Q: The target is an integrase from a Hyphomicrobiales bacterium, possibly just one domain of it, and the binder is a nanobody.

Target: MTKGEAEKAIRQLCHQWRRAEGYSHTPVTDLNFSAFYDWLARNHGAKLEFKTTSDVRYNVQTWFDREFRRP

Starting nanobody: QVQLQESGGGLVQPGGSLRLSCAASGSVSINRNAGWYRQAPGKQREPVAISLRLGGTFYAEPVKGRFTISRDNAQNKVYLQMNSLKPEDTAVYYCWLFLRGEERTSWGQGTQVTVSS

Backbone model:
Amino acid sequence: MTKGEAEKAIRQLCHQWRRAEGYSHTPVTDLNFSAFYDWLARNHGAKLEFKTTSDVRYNVQTWFDREFRRP
Amino acid sequence: QVQLQESGGGLVQPGGSLRLSCAASGSVSINRNAGWYRQAPGKQREPVAISLRLGGTFYAEPVKGRFTISRDNAQNKVYLQMNSLKPEDTAVYYCWLFLRGEERTSWGQGTQVTVSS
């Protein structure tokens, strides 16, 4: 998949993960990226299969931080 | 259907090293996302390391710089090299593979690692 397609899917999956793992009432500052990344790799691993000139994990962390911290 | 078998656990002194191995069978290649979890007595399972199918690795903070995940495609195995072991690394270690077509994870049976004087 393209990086843009992965970004769209992964940003939506941030919210799915938060609900699925019981963090709906957890302040966004307490959400753990490592927990999200592990969950993503184990449950939606195909979304990590995109071309990038940088590190896949770095891109995902950037999208996670944007999704929960507001630009 | 998919069988994962861990090996290489044991008793080791603090500062020692172990190499865990995860063999995949049942016609499933390790050309998949793979990783290691651990579970200490009385605790929840926690992630240790991830190796993505297309490259890239990730390590939990407590093990960064001490543990290394790797693959051997010829033997269809995933490894976890554990160096500078500490008592807090004592746990049952599980390997896992992502089954892309099934959108689910397969788990091994676990191998015990004990770090004690």
């Amino acid at each position: 998949m393209t990086k843009g397609e992965a970004e769209k899917a992964i940003r939506q999956l941030c919210h799915q993960w938060r609900r699925a793992e019981g963090y709906s009432h957890t302040p966004v500052t307490d959400l753990n990226f490592s927990a999200f990344y592990d969950w993503l790799a184990r449950n939606h691993g195909a979304k990590l299969e995109f071309k990038t000139t940088s590190d896949v994990r770095y891109n995902v962390q950037t999208w996670f931080d944007r999704e929960f911290r507001r630009p | 259907q998919v069988q994962l078998q861990e090996s290489g656990g044991g008793l080791v002194q603090p500062g020692g090293s172990l190499r865990l191995s995860c063999a995949a069978s049942g016609s499933v290649s390790i050309n998949r996302n793979a990783g290691w979890y651990r579970q200490a007595p009385g605790k929840q399972r926690e992630p240790v390391a991830i190796s993505l199918r297309l490259g890239g690795t990730f390590y939990a903070e407590p093990v960064k710089g001490r543990f290394t995940i790797s693959r051997d495609n010829a033997q269809n195995k995933v490894y976890l090299q554990m160096n500078s072991l500490k008592p807090e690394d004592t746990a049952v270690y599980y390997c896992w593979l992502f089954l892309r077509g099934e959108e689910r994870t397969s788990w091994g049976q676990g191998t015990q690692v004990t770090v004690s004087s």

How does the starting design sit?

A: The structures and rankings here are all computed, with no measured affinities behind them. Numbering runs sequentially along each chain rather than following an antibody scheme.

The nanobody covers a largely helical patch. Its framework Y37 hydrogen-bonds to target D38 and R42, and its W96 and W107 also lie against R42. Binder N33 and T105 hydrogen-bond to the target backbone at A41 and R42, respectively. CDR2 reaches from target Y37 to L48 and R57, while binder R53 and R100 form salt bridges with target E49.

Q: What does F98Y do in CDR3?

A: It ranks higher and becomes the best design so far. The ring still rests on target R42 through G45, and tyrosine adds hydrogen bonds to the backbone of G45 and A46. Its hydroxyl probably anchors a ring that already fits.

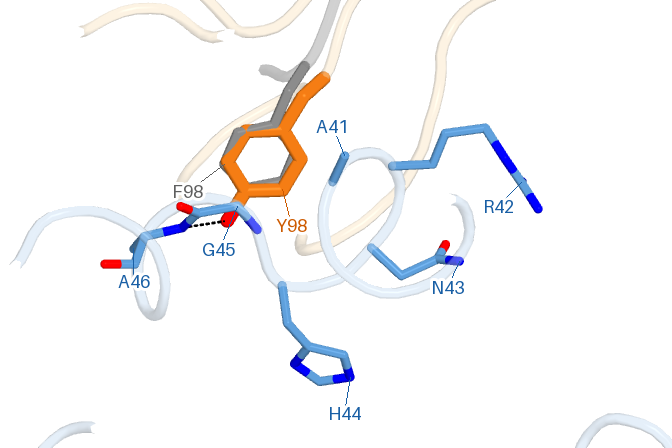
F98Y beside target A41 through A46, with the old side chain gray, the new one orange and target residues blue. The close-ups each come from a single predicted structure, whose polar contacts are dashed; the description keeps to bonds found in a majority of the models.

Q: What about adding F58D in CDR2?

A: This is a far better predicted binder, and the substitution is kept. Phenylalanine lay against target Y37 and R57. Aspartate gives up Y37 but forms a salt bridge with R57, suggesting that a complementary charge is worth more here than a ring.

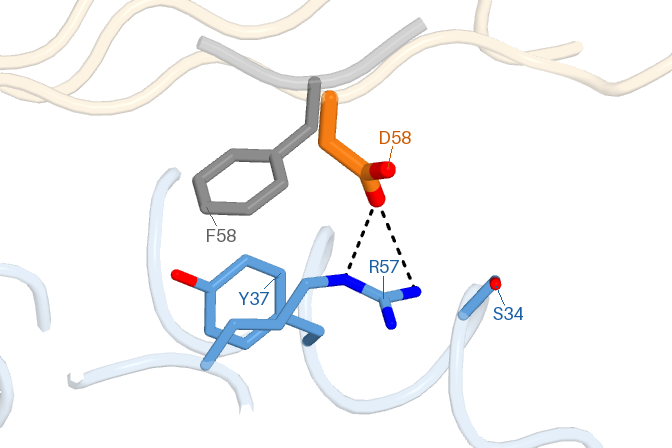
F58D with target S34, Y37 and R57.

Q: And T105N in CDR3?

A: It ranks far lower, with no reliable pose predicted. Threonine nestled against target R42 and hydrogen-bonded to its backbone and to N43. Asparagine is also polar, but its longer, differently shaped side chain may not fit that arrangement.

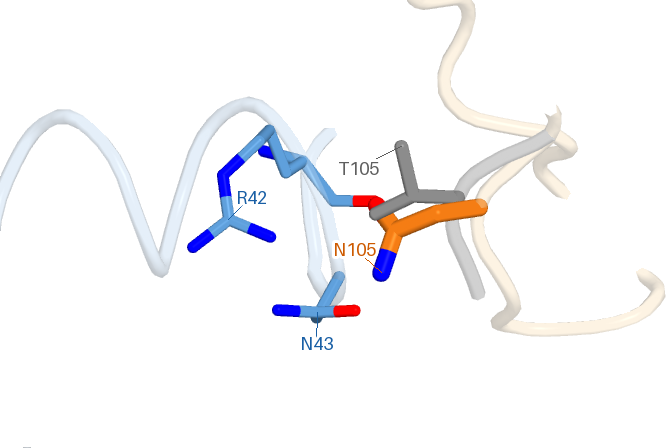
T105N laid onto the earlier pose, near target R42 and N43.

Q: How does I50R fare in CDR2?

A: Predicted binding is much poorer. Isoleucine touched target D38 and A41. Arginine forms a salt bridge with D38 but leaves A41 and brings its positive charge near target R57, against which binder D58 no longer packs. Repulsion and lost packing plausibly outweigh the new bridge.

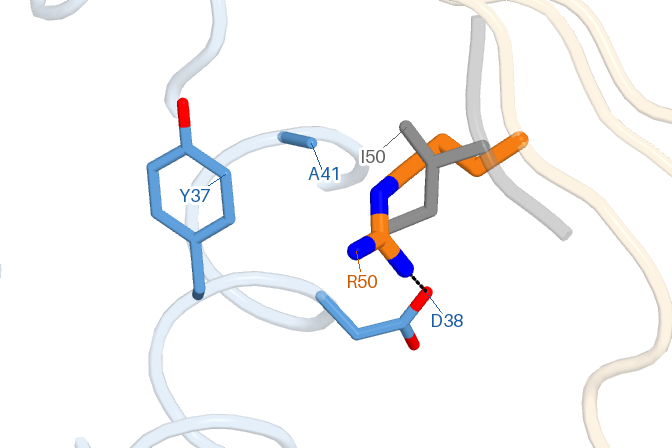
I50R with target Y37, D38 and A41.

Q: What happens with N33F in CDR1?

A: The design ranks much lower, and its placement becomes uncertain. Asparagine hydrogen-bonded to the backbone of target A41. Phenylalanine's side chain cannot do that, and may also be too bulky.

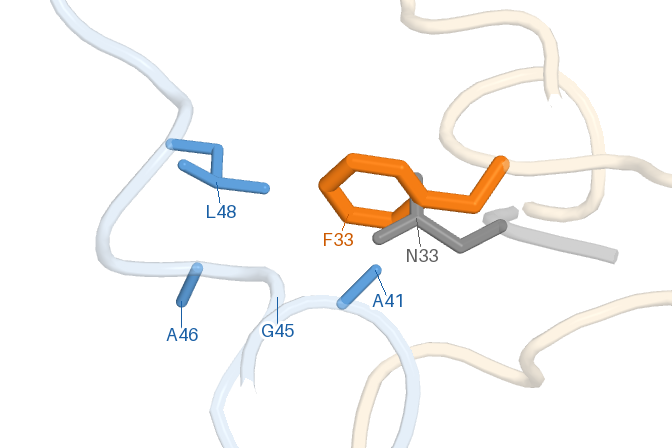
N33F with target A41, G45, A46 and L48.

Q: What does Y98L do?

A: It makes a far poorer predicted binder. Leucine only grazes target A41, R42 and G45, losing tyrosine's broad contact and backbone hydrogen bonds. Binder I50 and D58 pick up target Y37, but I50 leaves A41 and binder T105 loses contacts with R42 and N43. Hydrophobicity alone seems insufficient at 98.

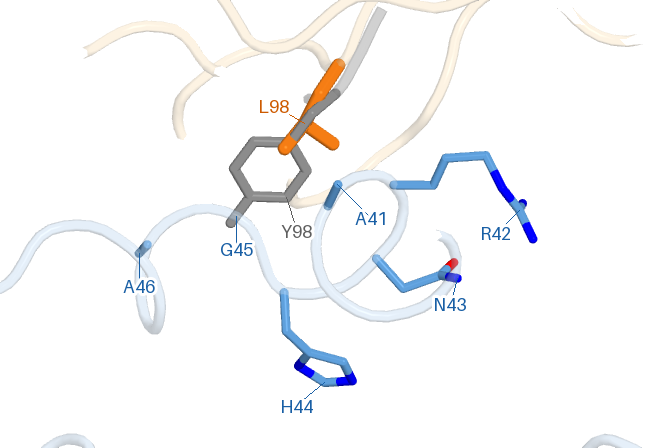
Y98L with target A41 through A46.

Q: And Y98R?

A: It ranks far lower, and no dependable pose emerges. Arginine can donate hydrogen bonds, but it replaces a rigid ring with a flexible, positive side chain near target R42, probably a mismatch in both shape and charge.

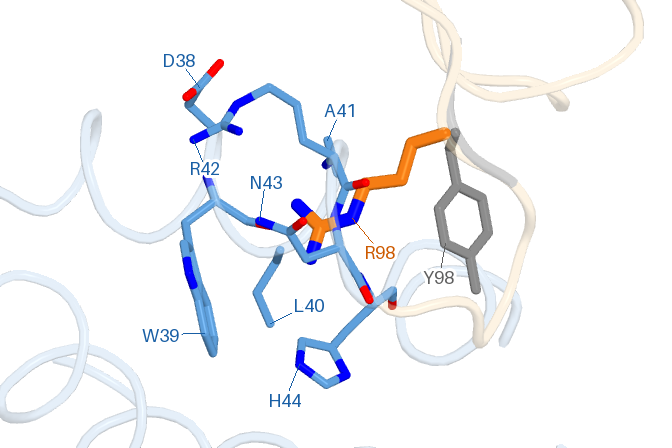
Y98R laid onto the earlier pose, along target D38 through H44.

Q: How does I50L+D58E compare?

A: The pair ranks higher, giving a new best design so far. Leucine keeps target A41 and lets go of D38. Glutamate retains the salt bridge with target R57 and, one carbon longer, also reaches target Y37. Either substitution could account for the gain, and both carry forward.

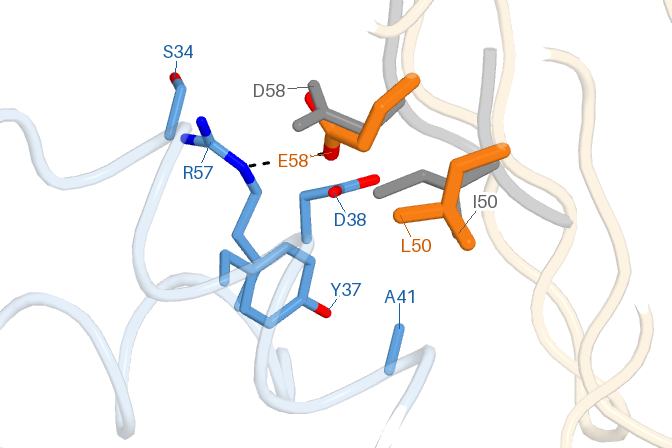
I50L+D58E with target S34, Y37, D38, A41 and R57.

Q: What comes of R53K+Y98L?

A: This is a much poorer predicted binder, without a trustworthy pose. Binder R53, in CDR2, paired with target E49, and lysine preserves its charge. Since Y98L was already damaging alone, lysine's own effect is unknown.

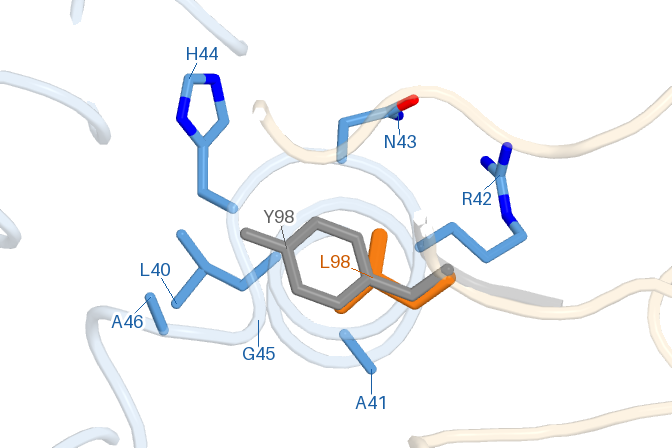
Y98L from this pair, laid onto the earlier pose near target L40 through A46.

Q: And R53Y+Y98R?

A: It ranks far lower and also has no convincing placement. Tyrosine at 53 cannot form the salt bridge with target E49, but Y98R unsettled the pose by itself, so the loss cannot be pinned on position 53.

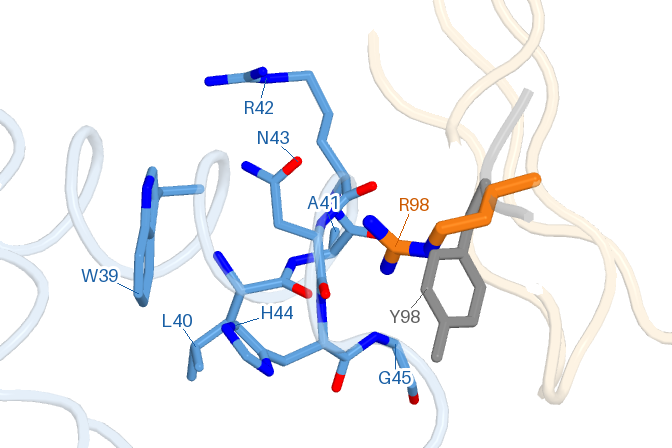
Y98R from this pair, laid onto the earlier pose near target W39 through G45.

Q: What about L52I+L54P in CDR2?

A: The ranking drops steeply. Like leucine, isoleucine at 52 only brushes target Y37, A41 and L48, while position 54 trades target E49 for V56. Binder R100 gains packing on E49, but E58 leaves target Y37 and T105 loses contacts with R42 and N43. Proline may reshape the loop, though this pair cannot separate the two effects.

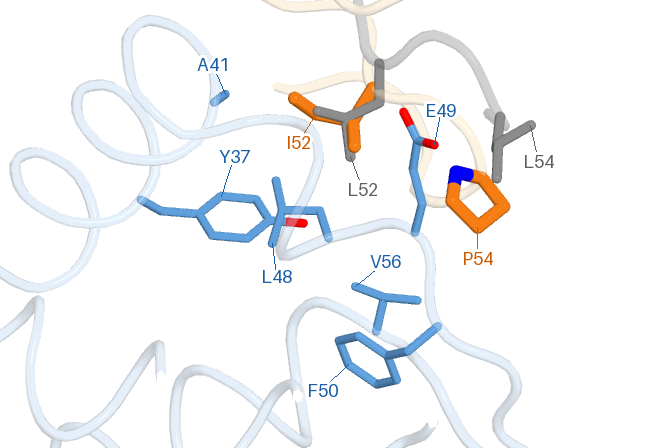
L52I+L54P with target Y37, A41, L48, E49, F50 and V56.

Q: How does L52F+E103Y do?

A: It ranks much lower, and the nanobody adopts a different pose. Both original residues made only glancing contacts, CDR3's E103 with target N43 through G45. Now binder F52 meets target H25, and Y103 meets target D30 and N32. Either larger ring might drive the move.

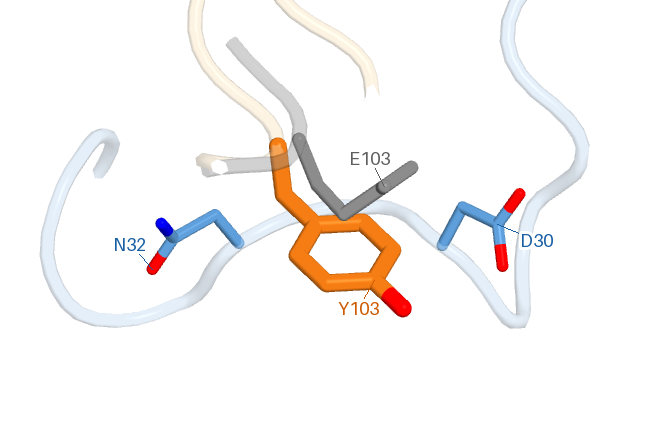
E103Y near target D30 and N32, with the old binder laid onto the new pose.

Q: What if Y98F restores the original ring?

A: That is a poorer predicted binder. Contact with target R42 through G45 survives, but the bonds to the G45 and A46 backbone go, as does binder T105's bond to N43. This supports a role for the hydroxyl, while the steeper losses with leucine and arginine argue for the ring.

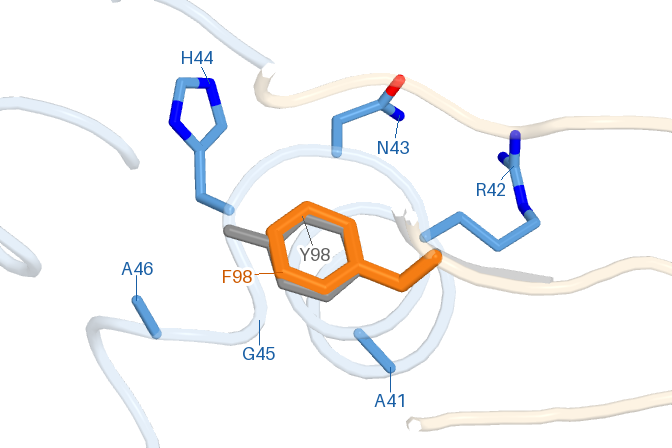
Y98F with target A41 through A46.

Q: What does L50Y do?

A: It ranks far lower. Tyrosine touches target D38 as well as A41, and binder L52 settles against target L48. However, binder Y98 loses its hydrogen bond to G45 and T105 its bond to N43. The extra bulk may nudge CDR3 out of position.

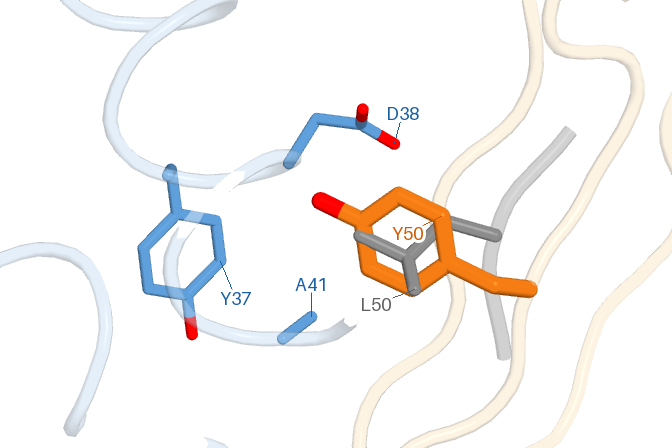
L50Y with target Y37, D38 and A41.

Q: And R104L in CDR3?

A: Predicted binding is much poorer. Both side chains scarcely reach target R42 and N43, although binder T105 stops packing against R42. The contacts do not explain so large a drop.

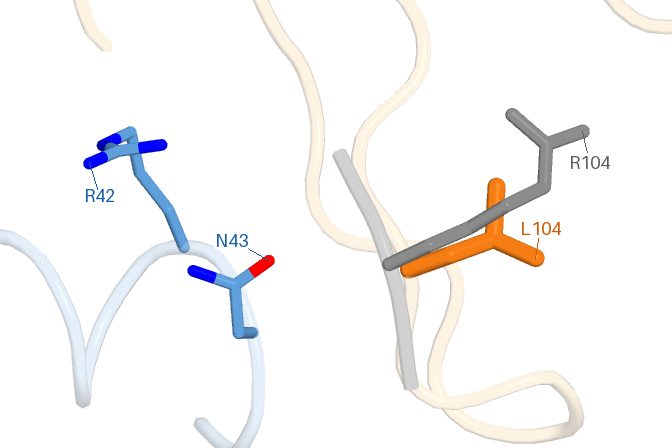
R104L with target R42 and N43.

Q: How does L52I fare alone?

A: It ranks lower. Isoleucine presses on target Y37, which leucine only skimmed, but binder T105 loses its bond to N43. Branching nearer the backbone may shift the fit. The loss is milder than with L52I+L54P, suggesting that proline added harm.

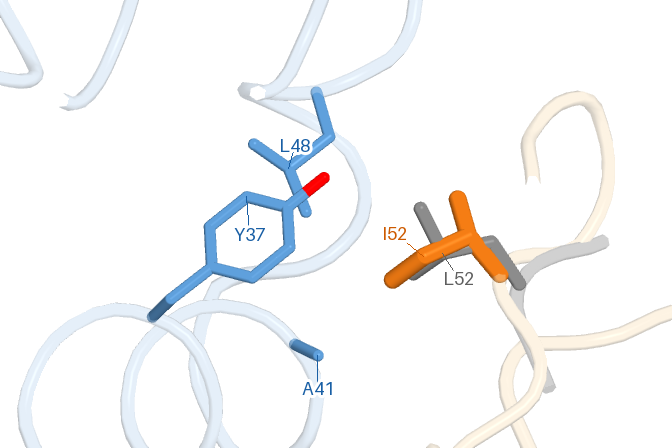
L52I with target Y37, A41 and L48.

Q: And L50I?

A: This reversal is a poorer predicted binder. Isoleucine contacts target D38 instead of A41. With E58 unchanged, the comparison shows leucine's own contribution, probably a better fit against the small, nonpolar alanine.

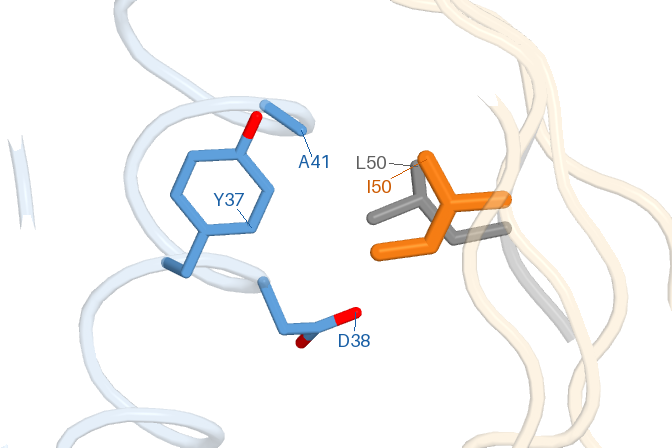
L50I with target Y37, D38 and A41.

Q: Which design is best overall?

A: The one carrying I50L+F58E+F98Y, which ranks far higher than the start and has a confidently predicted interface.

Final nanobody: QVQLQESGGGLVQPGGSLRLSCAASGSVSINRNAGWYRQAPGKQREPVALSLRLGGTEYAEPVKGRFTISRDNAQNKVYLQMNSLKPEDTAVYYCWLYLRGEERTSWGQGTQVTVSS

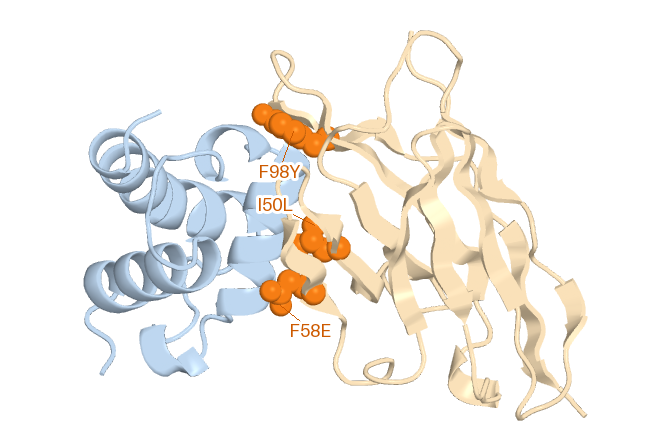
The final complex, with the target pale blue, the binder pale orange and side chains that differ from the start as orange spheres.

Q: What does this target want from a binder?

A: The predictions favor tyrosine at binder position 98, with its ring over target R42 through G45 and hydrogen bonds to the G45 and A46 backbone. They favor an acidic side chain at 58 facing target R57, leucine at 50 against A41, and the small polar N33 and T105 bonding to the target backbone.

Binder Y37, W96 and W107 surround target R42, while binder R53 and R100 pair with target E49. These contacts persist, though none of those residues was changed alone.

The predictions disfavor arginine or tyrosine at 50, losing the ring at 98, and a bulky ring at 33. They also favor keeping binder L52, L54 and R104, even where direct contact is light. Several lower-ranked designs gain a contact while weakening T105's hold on target R42 or N43, so a new contact is best judged alongside what it displaces.